# An antibody at the surface of a fungal carrier domain

The surface covered by this antibody Fv joined exposed phenylalanines and leucines on short helices with loops offering polar side chains and backbone groups. It belonged to the carrier domain of the hybrid PKS-NRPS synthetase gkaA from Penicillium citrinum.

Target sequence: FSLTPTEDKLARVWDSILPLQSQGLHTLTSASDFFQVGGNSMLLIDLRNAVRREFDIDIPLLRLFEHSSISAMASLITPAS

Starting design: VH: QVQLLESGAELARPGASVKLSCKASGYTNTFYDIQWVRQRPGQGLEWIGAIFAELGFARYSQKFKGKATLTADTSSSTASMQLSSLASEDSAVYYCARLSLYEDYWGQGTSVTVSS VL: DIQMTQSPSSLSASLGGKVTITCKANQDIGHNVAWYQHKPGKGPRLLIYYANIPASGISSRFSGSGSGRDYSFSISNLEPEDAATYYCLQFRDRHHTFGGGTKLEIK

This is the structural model for those sequences.
């Protein structure tokens, strides 16, 4: 149910990127997938820039594409040790 | 408004290949993520795959790996699907589509007929 | 690929009535299901996505529910224009699978 701190911050970043039409339609969870909640390939480019700005890490587009759920993407930002 | 215009009907022989095209137009940012779906006569809809044009990546249904090849040309806003090694079961109407949370734009369909 | 078993394959109903269509996935798909309407000579139309969220501009007569592997779609207060074939679509992991379809006739 609850997001980790990284997942929670990432979900807020996703909300800032996702189209207005998708906002408020559902609550993002750790299983939410960027492409299934209103994201697309152009918005993934914007997301990469936002992740770099908010988390000070630059993740290649292919990795974001392959790890497109909140939980999977958060693991790219703060991997479990 | 997004409009998807597909190429014309195709008649092919078994073993041949065809290339279908799907051109996007509209006032807003209109060309990204294009999905392909087919409907065989008397059958339901089958998802073939998607081309993520801005990223240059494609994903395929397992059934269509090796059958379909998806490409895109962002400068012309055109997605293409090549169908190879055609067989009678590939006779169908093929749709391109842009499907998302807030979008469900479909082309008019391209008929492909494979006759021996 | 995930399999979707949709039932019934066809059904008839009266104007003003209610119908319910079901889809069962062969694994948990976590609300990653959409419902489409398809009429002859027209492209498919998105009605419900993420199991229970109506698409923009879609009548409240259409609804979806379910979780895990089991999903339902209902149309209330049936109108003549509801005659169509309806499909579920799973979209977990960027790979999609349509259900077999349900042809709805309005009597």
């Amino acid at each position: 149910f609850s997001l980790t701190p990284t997942e929670d911050k990432l979900a807020r970043v996703w909300d800032s990127i996702l189209p207005l039409q998708s906002q408020g339609l559902h609550t993002l969870t750790s299983a939410s997938d960027f492409f299934q909640v209103g994201g697309n390939s152009m918005l993934l480019i914007d997301l990469r820039n936002a992740v770099r700005r908010e988390f000070d890490i630059d993740i290649p587009l292919l990795r974001l594409f392959e790890h497109s759920s909140i939980s999977a993407m958060a693991s790219l930002i703060t991997p479990a040790s | 408004q997004v409009q998807l215009l597909e190429s014309g009907a195709e008649l092919a022989r078994p073993g041949a290949s065809v290339k279908l095209s799907c051109k996007a137009s509209g006032y807003t940012n209109t060309f990204y993520d294009i999905q392909w779906v087919r409907q065989r006569p008397g059958q339901g809809l089958e998802w073939i795959g998607a081309i993520f044009a801005e990223l240059g990546f494609a994903r395929y249904s397992q059934k269509f790996k090796g059958k379909a090849t998806l490409t895109a040309d962002t400068s012309s806003s055109t997605a293409s699907m090549q169908l190879s090694s055609l067989a009678s079961e590939d006779s169908a109407v093929y749709y391109c589509a842009r499907l998302s949370l807030y979008e469900d734009y479909w082309g008019q369909g391209t008929s492909v007929t494979v006759s021996s | 690929d995930i399999q979707m078993t949709q039932s019934p394959s066809s059904l008839s109903a009266s104007l003003g009535g209610k119908v319910t269509i079901t889809c069962k996935a062969n694994q948990d798909i976590g609300h990653n299901v959409a419902w489409y309407q398809h009429k002859p000579g027209k492209g498919p139309r998105l009605l419900i996505y993420y199991a229970n969220i109506p698409a923009s501009g879609i009548s409240s007569r259409f609804s979806g529910s379910g979780s895990g592997r089991d999903y339902s779609f209902s149309i209330s207060n049936l109108e003549p224009e509801d005659a169509a074939t309806y499909y579920c679509l799973q979209f977990r992991d960027r790979h999609h699978t349509f259900g077999g379809g349900t042809k709805l006739e309005i009597k």

Antibody residues carry H: for the heavy chain or L: for the light chain, and target residues have no prefix. Numbering is sequential along each chain. Nothing was measured in a lab: every structure and every mutation's effect came from computational prediction.

At the start, CDR-H2 covered the hydrophobic patch of F35, L61, L62 and F65, while CDR-H1 met N40, S41 and M42. CDR-H3 reached P19, Q21, L25 and V37, and the light chain's contacts included H26, Q36 and S68. Each variant was built from the best design so far and compared with it.

## The F65 patch and the surface under CDR-H3

With H:F57W + L:D93T, predicted binding was weaker. H:F57 had rested against L62 and F65, while L:D93 only grazed Q36. The variant could not be placed reliably on the target, so its contacts offered no explanation, and neither mutation could be singled out.

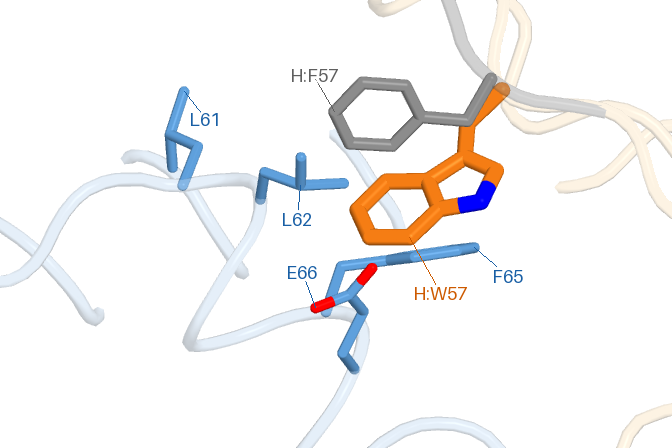
H:F57W is overlaid on the earlier pose near L62 and F65, with the old side chain gray, the new one orange and target residues blue. Each close-up shows one of several predicted models, with close polar atoms joined by dashes; only those that persist from model to model count as bonds in the text.

H:F31W + H:L101Q lowered predicted affinity. H:F31 had brushed M42, and H:L101 had lain against L25 and V37. A polar glutamine may have suited those aliphatic neighbors poorly, but the binding geometry was uncertain and the tryptophan could also have been responsible.

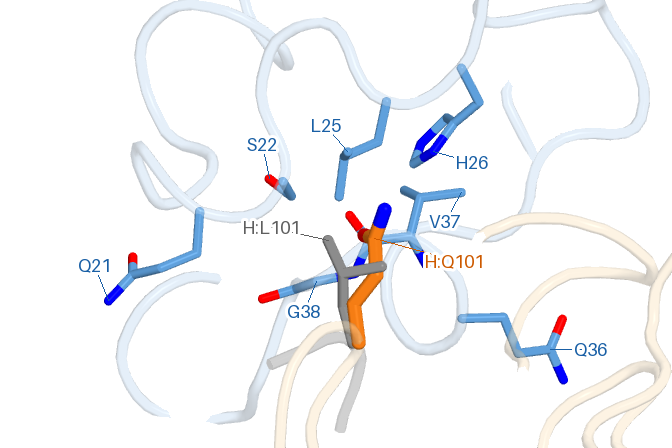
H:L101Q is superimposed on the earlier pose beside L25, Q36 and V37.

The single mutation H:Y102I was computed to be unfavorable. The tyrosine had contacted P19 and Q21, and no dependable arrangement emerged with isoleucine. Aromatic rings often sit well against proline, so the loss of that flat face may have mattered.

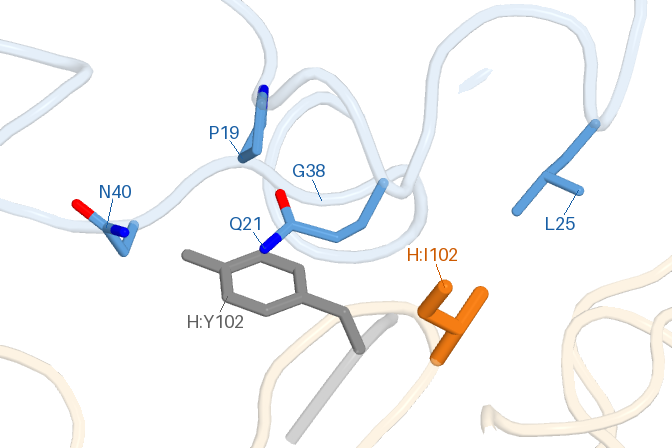
H:Y102I is laid onto the earlier pose near P19 and Q21.

Predicted affinity decreased with H:F52V + L:R92Q. H:F52 had touched both F35 and F65, whereas L:R92 had only skimmed Q36. Valine was plausibly too short to bridge the two rings, although the paired mutation and an unresolved binding position left that unproven.

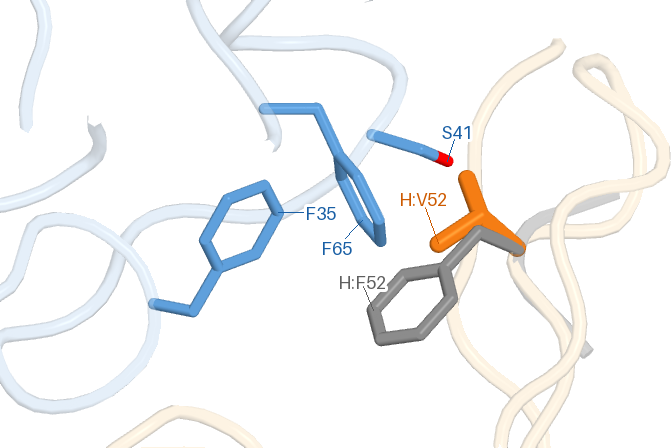
H:F52V is overlaid on the earlier pose with F35, S41 and F65.

H:F57V + L:I53R was expected to reduce affinity. The original residues had covered L62 and F65, and L25 and H26, respectively. One mutation shrank a hydrophobic side chain and the other introduced a charge, but without a trustworthy model of the complex, the cause stayed open.

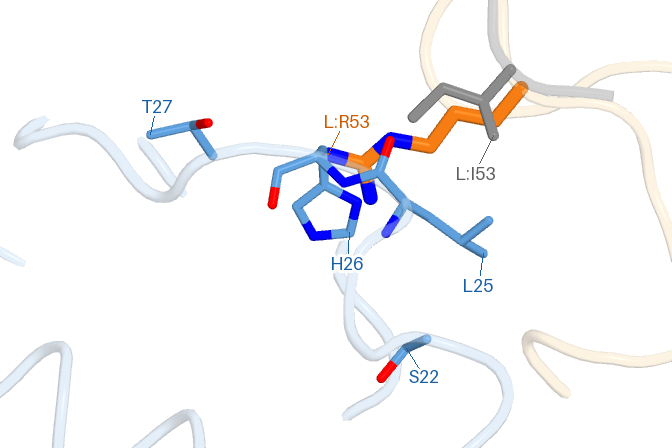
L:I53R is superimposed on the earlier pose beside L25 and H26.

H:F57A + H:L101Y left predicted affinity about the same, so the starting design remained the best so far. Alanine kept contact with F65 but lost L62. Tyrosine held on to V37 and exchanged L25 for G38, while the backbone hydrogen bond from L:F91 to Q36 disappeared. A ring at H:57 was apparently dispensable in this combination, though the two effects might have offset each other.

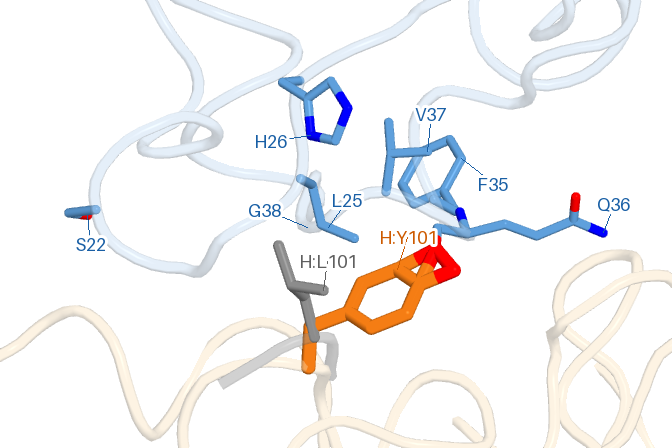
H:L101Y is shown with L25, V37 and G38.

## Around S41 and the neighboring aromatic patch

H:E54V increased predicted affinity and was carried forward. The CDR-H2 glutamate had lain against S41 and M42; valine kept both contacts and added I45. This helical surface probably preferred a compact hydrophobic group to a carboxylate, which is costly to shield from water. Elsewhere, H:L101 gained contact with Q36 and L:Y50 with H26, while H:Y32 left N40 and M42, and H:D33 left N40.

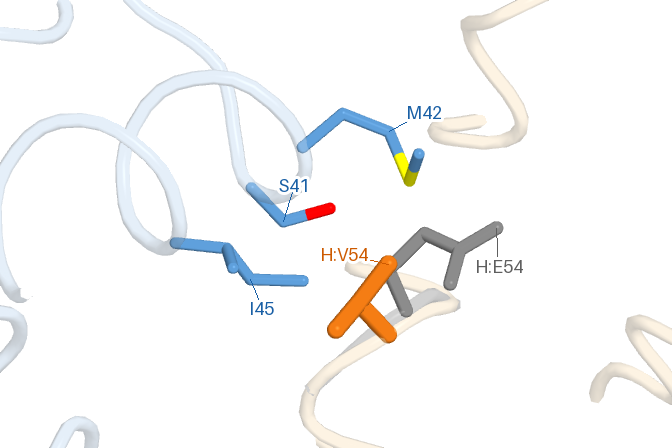
H:E54V is shown beside S41, M42 and I45.

Against that new best, H:F52H + L:I53F made predicted binding much weaker. H:F52 had spanned F35 and F65, and L:I53 had touched L25. No reliable placement was found for the variant. Histidine is smaller and more polar than phenylalanine, so this result and the earlier valine one both fitted a need for a large nonpolar ring at H:52, although neither tested it alone.

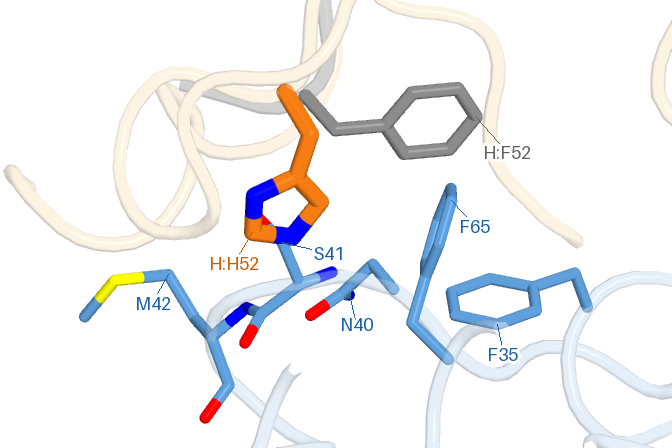
H:F52H is laid onto the earlier pose near F35, S41 and F65.

For H:Y32R + H:D33A, predicted affinity was far lower. H:Y32 no longer had a consistent partner, but H:D33 had hydrogen-bonded to both the backbone and side chain of S41. An alanine side chain can make neither bond, which suggested a cause. The complex was too uncertain to confirm this, and the added arginine may have contributed.

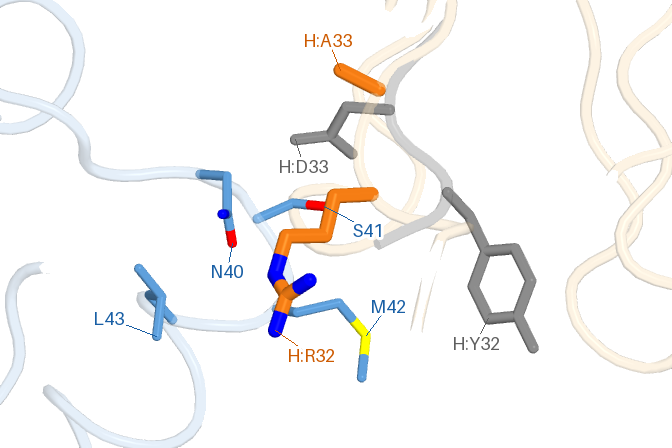
H:Y32R + H:D33A is overlaid on the earlier pose beside N40, S41 and M42.

H:F57I was computed to be favorable and joined H:E54V in the best design so far. By then the phenylalanine touched only F65, as did its replacement, so the local contacts did not explain the gain. Isoleucine may have let the antibody settle differently: H:Y102 picked up P19, L:N32 met Q36, and L:Y49 moved from L25 to L20, while H:L55 lost S41.

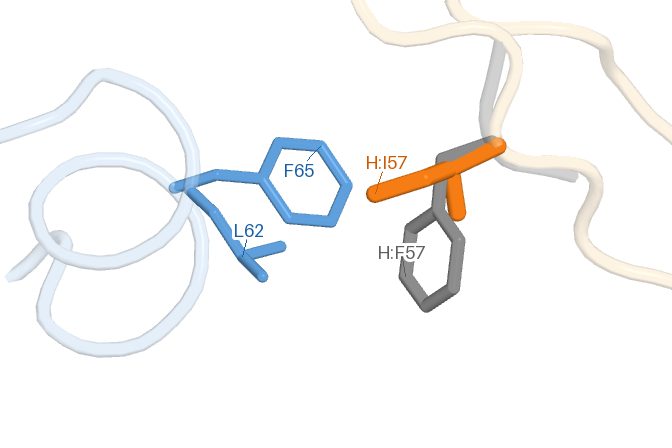
H:F57I is shown with L62 and F65.

## Q36, S68 and the rim near P19

Predicted binding was stronger with H:L101Y + L:N32L, and both mutations were kept. H:L101 had contacted Q36, whereas the tyrosine only brushed F35. In CDR-L1, leucine stayed against Q36 but gave up the asparagine's hydrogen bond to it.

The benefit may have been indirect. L:Y50 gained hydrogen bonds to the backbones of Q36 and V37, and L:R94 gained one to S68, although L:Y49 lost L20 and L:I53 lost L25. Neither mutation could be credited separately.

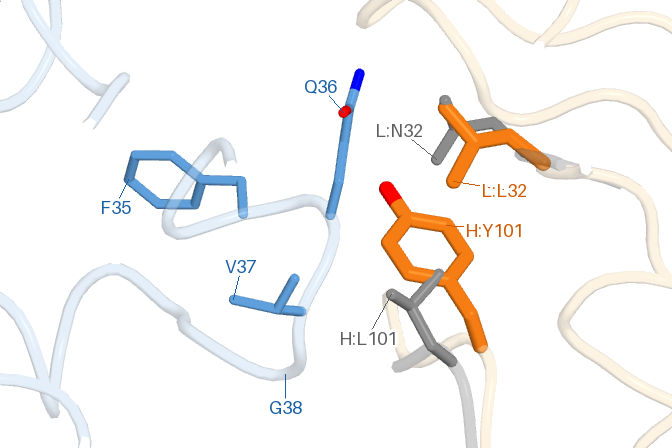
H:L101Y + L:N32L is shown around F35, Q36, V37 and G38.

L:R94T sharply decreased predicted affinity. This CDR-L3 arginine had lain against F35 and F65 while hydrogen-bonding to S68 and the F65 backbone. Threonine made no persistent contact, probably because it lacked the reach for either job. The backbone hydrogen bond between H:V54 and S41 also vanished, and new contacts with M42 and S22 elsewhere did not compensate.

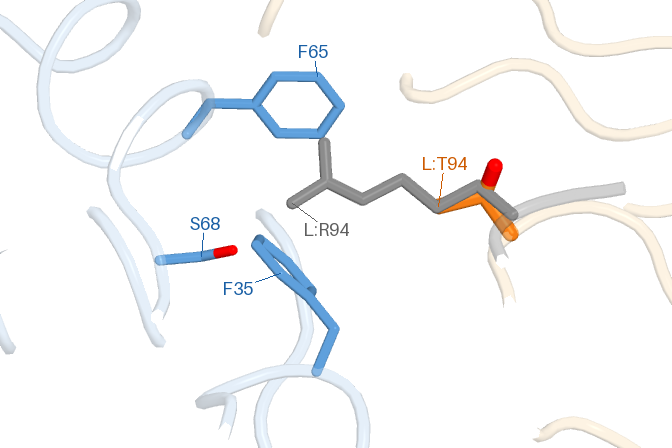
L:R94T is shown near F35, F65 and S68.

With L:L32Y, predicted binding was essentially unchanged, so leucine stayed. Both side chains rested against Q36, suggesting that either shape could serve. H:T30 gained contact with M42 and L:Y50 with L25, but L:Y50 lost its hydrogen bond to the V37 backbone.

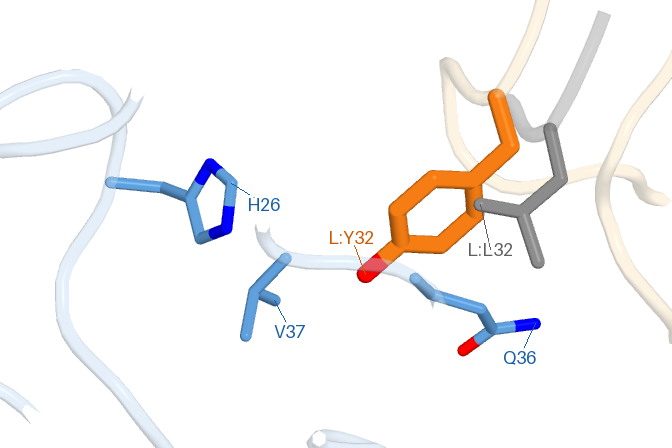
L:L32Y is shown with H26, Q36 and V37.

L:H31Y + L:F91N gave lower predicted affinity. Neither residue at L:31 engaged the target consistently, and asparagine at L:91 lost a glancing contact with Q36. The bond from L:Y50 to V37 broke, while H:R59 reached F65 and H:Y101 settled against F35. Since the neutral L:L32Y variant had lost that same bond, the contacts gave no clear explanation.

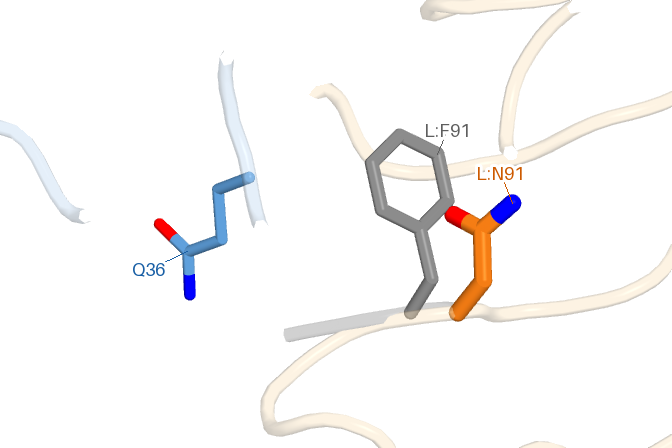
L:F91N is shown beside Q36.

H:Y102R was expected to reduce affinity. Tyrosine had covered P19, L20 and G38, but arginine met only Q23. L:Y50 also traded H26 for L25 and lost its bond to V37. Together with the isoleucine result, this suggested that the rim preferred a broad aromatic side chain to a branched or charged one.

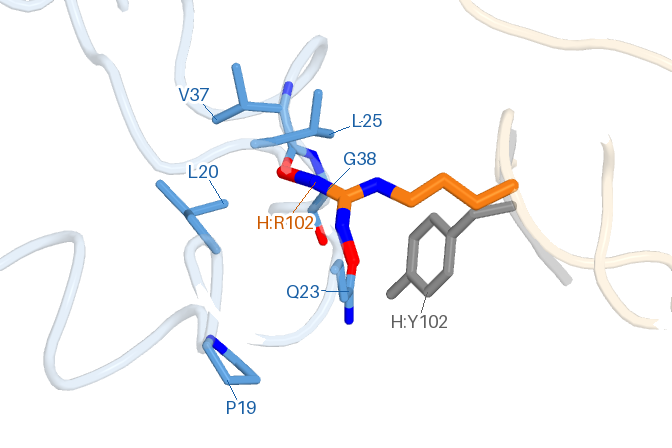
H:Y102R is shown among P19, L20, Q23 and G38.

L:R92P was computed to be strongly unfavorable. The arginine's backbone had hydrogen-bonded to Q36, which proline scarcely reached. Proline restricts backbone shape and has no amide hydrogen, and either feature could have broken that bond. Changes extended to CDR-H2, where H:F52 lost F35 and H:V54 lost both M42 and its hydrogen bond to S41, even as H:Y32 and H:Y101 gained contacts.

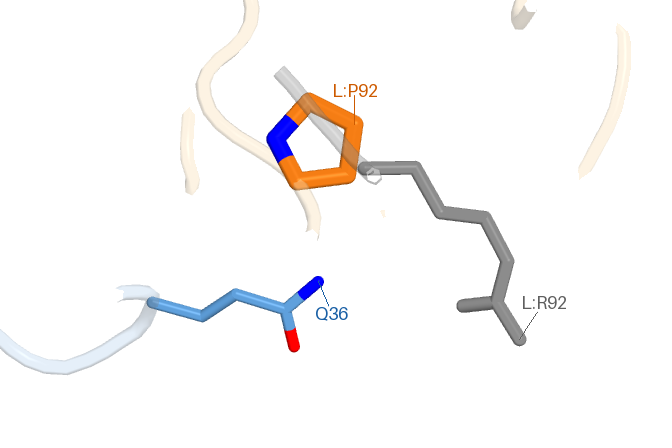
L:R92P is shown next to Q36.

## The interface as a whole

The best design overall carried H:E54V + H:F57I + H:L101Y + L:N32L. Its predicted binding was much stronger than that of the starting design, with moderate confidence in the modelled interface.

Final design: VH: QVQLLESGAELARPGASVKLSCKASGYTNTFYDIQWVRQRPGQGLEWIGAIFAVLGIARYSQKFKGKATLTADTSSSTASMQLSSLASEDSAVYYCARLSYYEDYWGQGTSVTVSS VL: DIQMTQSPSSLSASLGGKVTITCKANQDIGHLVAWYQHKPGKGPRLLIYYANIPASGISSRFSGSGSGRDYSFSISNLEPEDAATYYCLQFRDRHHTFGGGTKLEIK

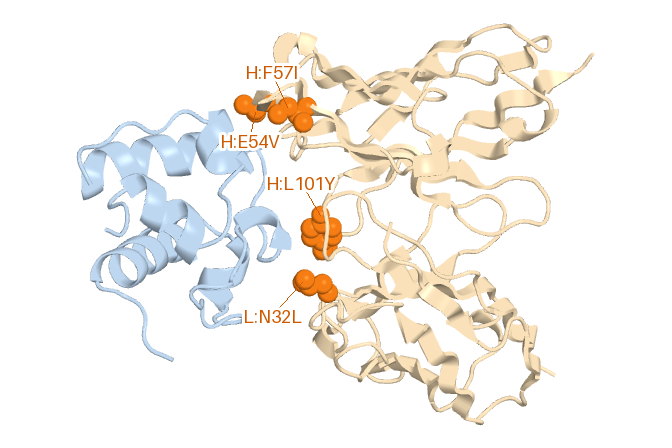
The final complex has the target in pale blue, the antibody in pale orange and the side chains that differ from the start as orange spheres.

The predictions favored hydrophobic side chains across CDR-H2: valine rather than glutamate at H:54 against M42 and I45, and isoleucine rather than phenylalanine at H:57 beside F65. The retained H:F52 and H:L55 completed that cover, while the P19 rim preferred tyrosine at H:102. Tyrosine at H:101 and leucine at L:32 were favored as a pair, with tyrosine also tolerated at L:32.

Around this packing, the favored design kept well-placed hydrogen bonds: an aspartate at H:33 for S41, a tyrosine at L:50 for the Q36 and V37 backbones, the L:92 backbone for Q36, and a long arginine at L:94 for F65 and S68. The predictions argued most clearly against shortening L:R94, putting proline at L:92 or replacing the ring at H:102. On the less direct evidence of paired mutations, they also discouraged giving up H:F52 or H:D33.